Interviewer: What is the target?

Designer: A bacterial carrier domain-containing protein, possibly just one domain of it.

Interviewer: The target sequence is MSGSQNEKLKYELKKLIIETCRKTVTPESVSDDEPILGSDSVLGLDSLDVLELSVVFKSRYGVRIADSKEALRVMKSINTLADIIQPE

The starting design, a 73-residue minibinder, is QKSLSEFFEEKWSEIVEEAEEFRGDREKLKEKLSELASELAEVLEEYPGEESEDREDLKFAYGLISAYLKEEQ

Where does it sit?

Designer: Against the target's helical stretch from S47 to K58 and nearby residues, including R22, D46 and R64 to S68. The structures are models, and whether a substitution helps, harms or preserves binding is likewise computed, not measured.

Interviewer: The first mutant has G63E and L64M, in the binder's third helix. How does it fare?

Designer: Predicted affinity rises, so it becomes the working design. Methionine keeps leucine's contacts with target V50 and L51 but loses S47, while E63 grazes target S68. Binder F60 and A61 also reach target L51. Either substitution could be responsible.

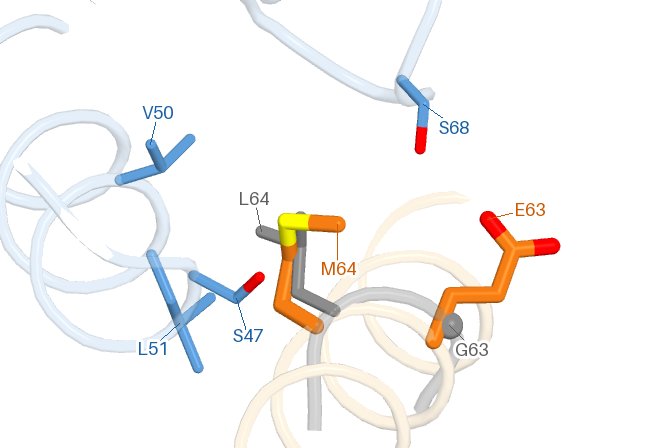
L64M and G63E beside target S47, V50, L51 and S68, with old side chains gray, new ones orange and target residues blue. These views use one predicted model apiece and draw its polar contacts as dashes; some don't hold up in repeat predictions, and the text doesn't count them.

Interviewer: What about V16L, A19I and E20K in helix one, with E50M in a loop?

Designer: Together they are predicted to improve binding, and all carry forward. L16 gains contact with target E52 and V55, and I19 with L48 and E52, while K20 and M50 find no steady partner. Larger hydrophobic side chains plausibly fill space, though no substitution is isolated.

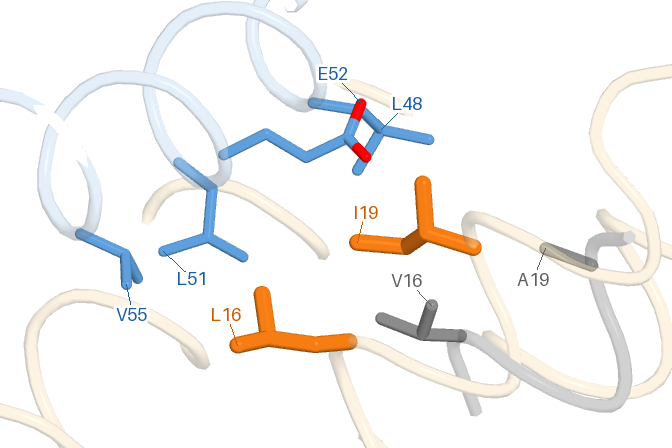
A19I and V16L near target L48, L51, E52 and V55, with the old binder overlaid on the new pose.

Interviewer: And reverting two positions, with K20E and M64L?

Designer: Predicted affinity falls, so the working design stands. E20 forms a salt bridge with target R22, but binder R23 trades its bridges to target D46 and D49 for one to E52. Leucine also misses target S68, which M64 by now reaches. Either loss might matter.

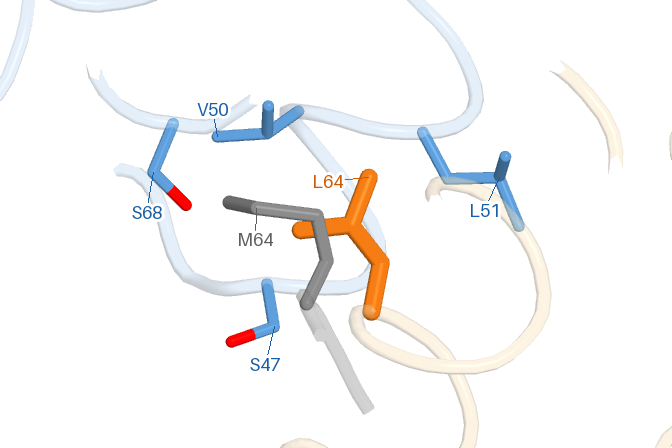
M64L with target S47, V50, L51 and S68.

Interviewer: What does M64Q do?

Designer: Predicted affinity holds about level, and methionine stays. Glutamine keeps target S47 and L51 while losing V50 and S68. This suggests that a flexible polar side chain can serve here, and that touching S68 is dispensable.

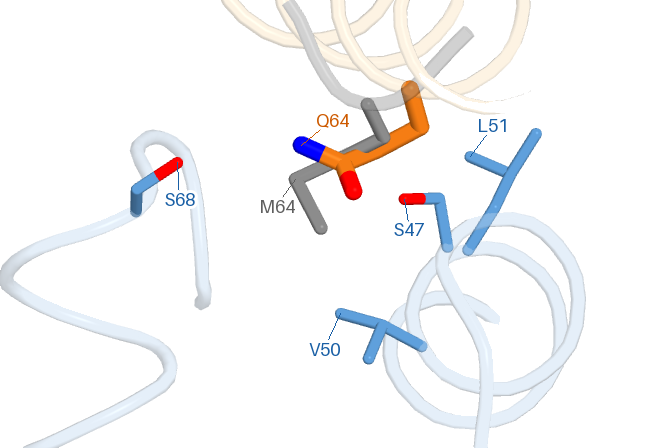
M64Q with target S47, V50, L51 and S68.

Interviewer: How about K11L, in helix one?

Designer: This mutant is more likely to bind, by the model, and becomes the working design. Neither residue steadily touches the target, and binder D57 loses a salt bridge to target K58, so the contacts don't explain the gain.

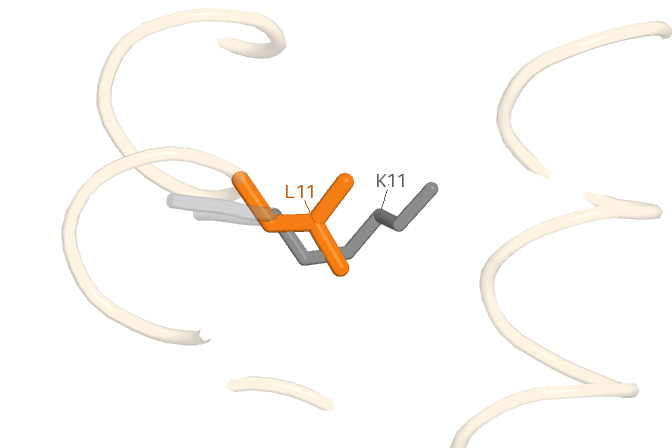
K11L, with no target residue close enough to draw.

Interviewer: And L33R in helix two, with F60H in helix three?

Designer: Predicted affinity is far lower, and both are dropped. L33 lies against target L48, a contact arginine loses. F60 spans target L51, I65, A66, D67 and A71, whereas histidine only brushes I65 and A66. Both swaps put polar groups in place of hydrophobic packing, a likely cost that I can't divide between them.

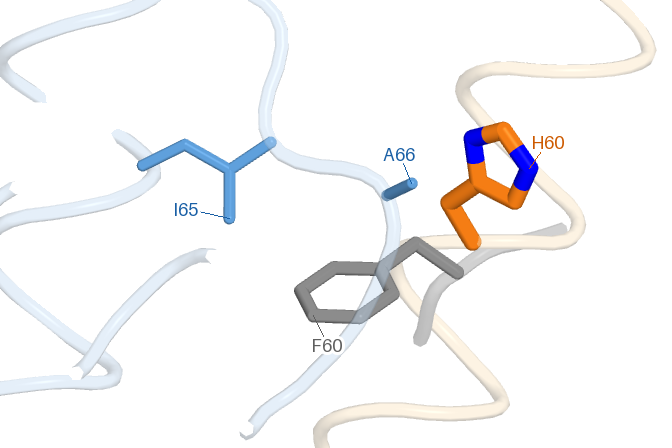
F60H near target I65 and A66, with the old binder overlaid on the new pose.

Interviewer: What if E63D shortens that side chain?

Designer: Predicted affinity is essentially unchanged, so glutamate remains. Aspartate gives up faint contacts with target D67 and S68, which apparently contribute little at this stage.

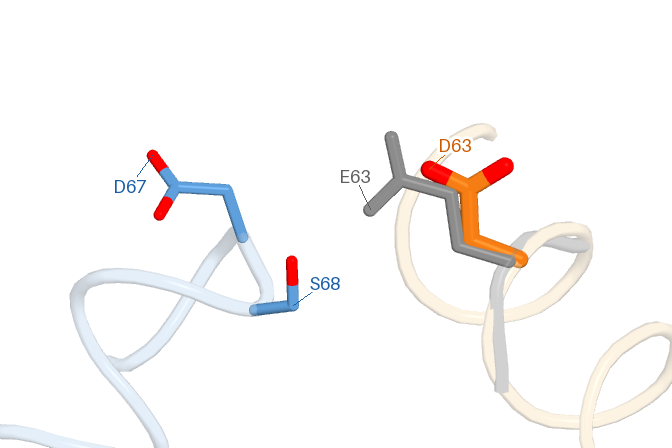
E63D with target D67 and S68.

Interviewer: What about R23K, in the loop after helix one?

Designer: It is predicted to impair binding, so arginine stays. R23 forms salt bridges with target D46 and D49 and rests against L48. Lysine keeps D49 and gains E52, but loses D46 and L48. Arginine's broad, flat charged group probably spans this acidic patch better.

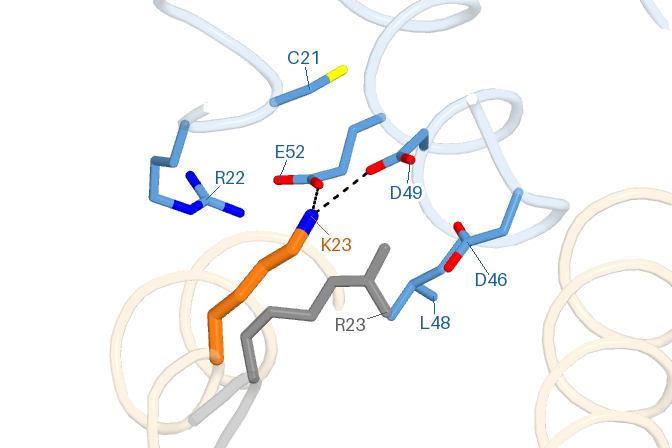
R23K among target C21, R22, D46, L48, D49 and E52.

Interviewer: And L16Y?

Designer: Predicted affinity falls, and the working design keeps leucine. Tyrosine still meets target E52 but loses V55, and hydrogen bonds from binder M64 and Y68 to target S47 disappear. The ring may be too bulky here.

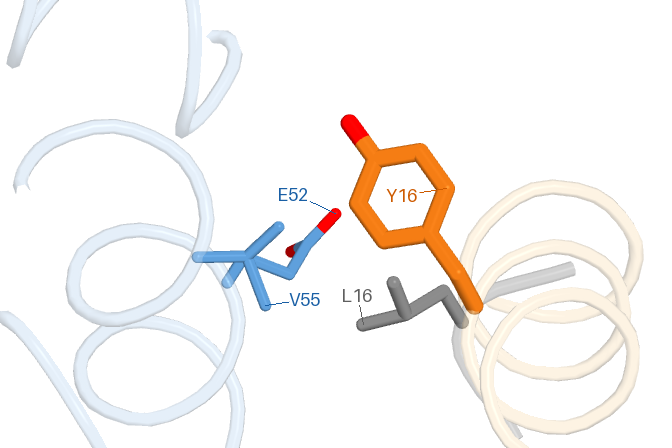
L16Y with target E52 and V55.

Interviewer: How does L29V, in helix two, come out?

Designer: The mutant is far less likely to bind, by the model, and is set aside. Leucine only grazes target L48, and valine makes no steady contact. Binder R23 also loses target D46 and L48, so L29 may support the surrounding interface.

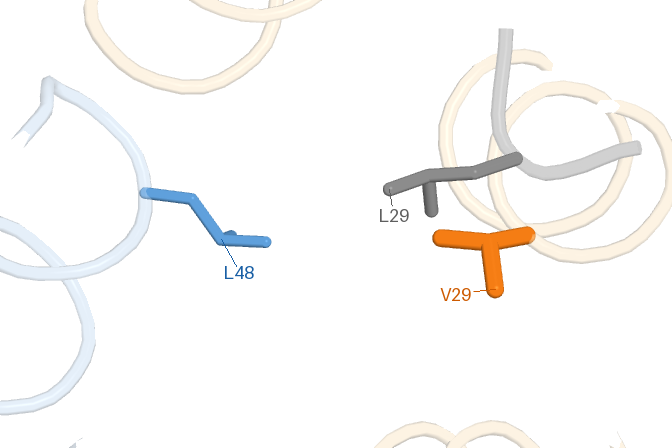
L29V with target L48.

Interviewer: And an aromatic substitution, E63Y?

Designer: Predicted affinity is lower, so E63 stays. Tyrosine loses the light contacts with target D67 and S68, and binder M64 leaves S68. Since aspartate loses those light contacts harmlessly, the ring's bulk or the missing charge is a likelier cause.

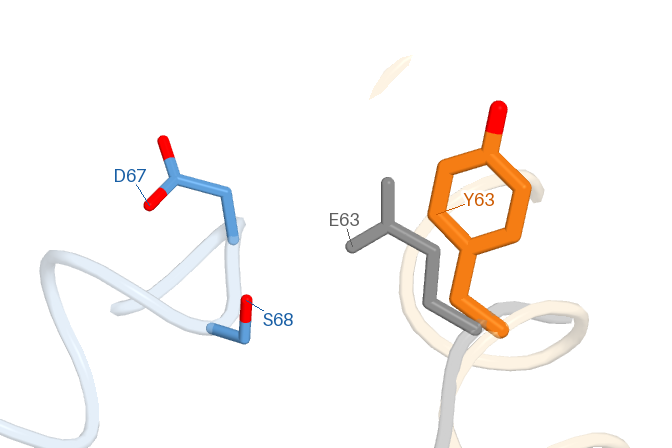
E63Y with target D67 and S68.

Interviewer: What happens with L16I and K20L?

Designer: The pair is predicted to impair binding and is not kept. Isoleucine holds target V55 but loses E52. L20 skims target R22, as lysine does, and also E52. Position 16 may need leucine's shape to reach both partners, though K20L could share the blame.

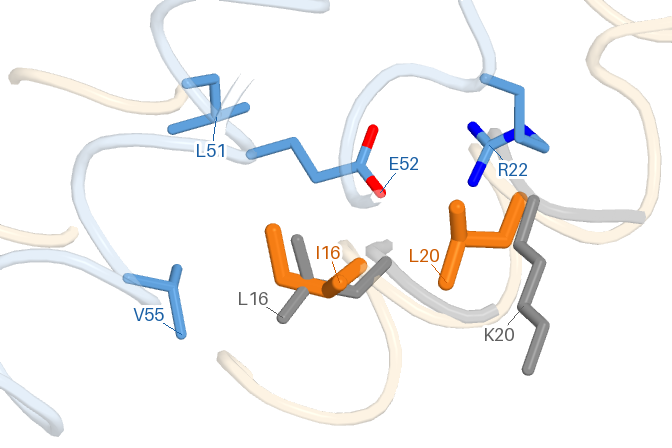
L16I and K20L with target R22, L51, E52 and V55.

Interviewer: And L29N?

Designer: Predicted affinity falls steeply, so leucine remains. Asparagine loses the slight contact with target L48, and binder I19 and L33 lose L48 too. Taken with valine, this suggests that a full-sized hydrophobic residue here holds its neighbours in place.

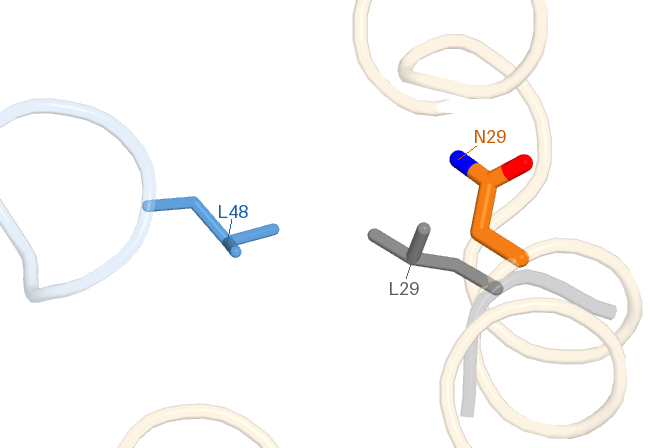
L29N with target L48.

Interviewer: How about I19E with F60L?

Designer: This mutant is less likely to bind, by the model, and the working design stands. E19 gives up target L48 and E52, merely brushing R22. L60 keeps target I65 and D67 but loses L51, A66 and A71. Both shrink the hydrophobic contact, so either could account for it.

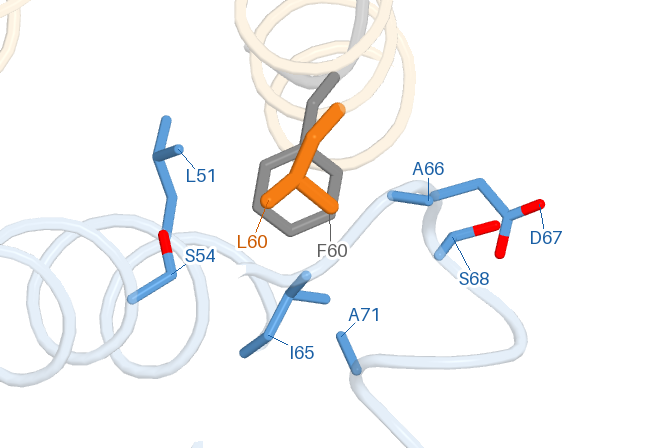
F60L with target L51, S54, I65, A66, D67, S68 and A71.

Interviewer: What does W12E do, in helix one?

Designer: Predicted affinity is lower, and it is discarded. Tryptophan lies against target L51 and V55. Glutamate keeps V55 and forms a salt bridge with target K58, but the binder shifts, separating its R23 from target D46 and its L33 from L48. The new charge pair may pull it out of register.

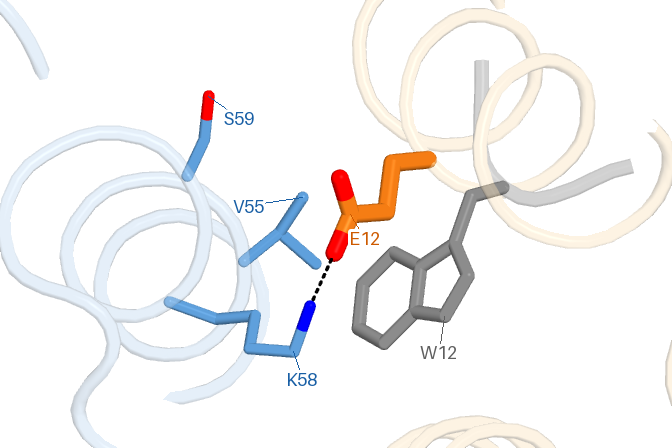
W12E near target V55, K58 and S59, with the old binder overlaid on the new pose.

Interviewer: And W12I, with D57R in helix three?

Designer: Predicted affinity rises, making this the working design. I12 only grazes target V55, and both position 57 and binder E53 lose their salt bridges to target R64. Binder F60 gains target V50, but with so much lost, the contacts explain the result poorly. Neither substitution can be credited alone.

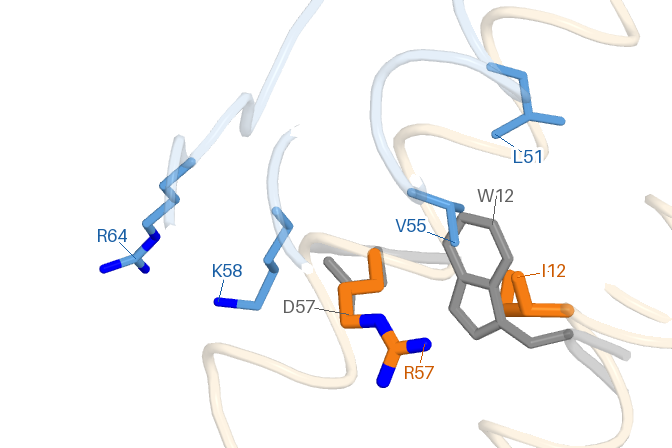
W12I and D57R with target L51, V55, K58 and R64.

Interviewer: What about A67I, in helix three?

Designer: It is predicted to improve binding and carries forward. Alanine scarcely reaches target S47, whereas isoleucine sits against it, and binder E63 gains a hydrogen bond to the backbone of target S68. The larger side chain probably fills a gap at the interface's edge.

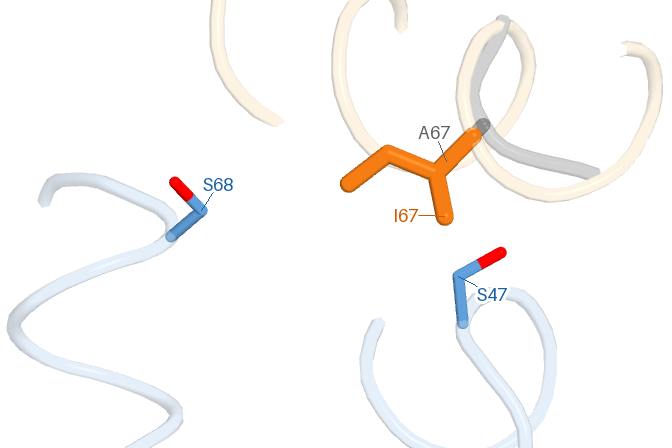
A67I with target S47 and S68.

Interviewer: Which design is best overall?

Designer: That last mutant, with far higher predicted affinity than the start and a confidently modelled interface. It carries K11L, W12I, V16L, A19I, E20K, E50M, D57R, G63E, L64M and A67I.

Its sequence is QKSLSEFFEELISEILEEIKEFRGDREKLKEKLSELASELAEVLEEYPGMESEDRERLKFAYEMISIYLKEEQ

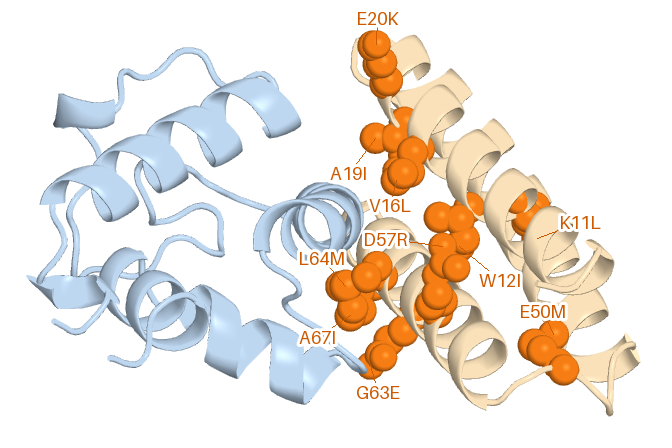
The final complex, with the target pale blue, the binder pale orange and side chains that differ from the start as orange spheres.

Interviewer: So what does this target want from a binder?

Designer: The predictions favor hydrophobic cover for target L48, V50, L51 and V55. On the binder, that means leucine at 16, isoleucine at 19, leucines at 29 and 33, and phenylalanine at 60, though 19, 33 and 60 change only alongside other substitutions. Around target S47, they favor isoleucine at 67, with methionine or glutamine at 64. Arginine at 23 suits target D46 and D49, and either acidic residue serves at 63.

They disfavor tyrosine at 16 or 63, lysine at 23, glutamate at 12, and smaller or polar residues at 29. A new salt bridge is no guarantee of higher predicted affinity, and even a residue that hardly meets the target can be costly to replace.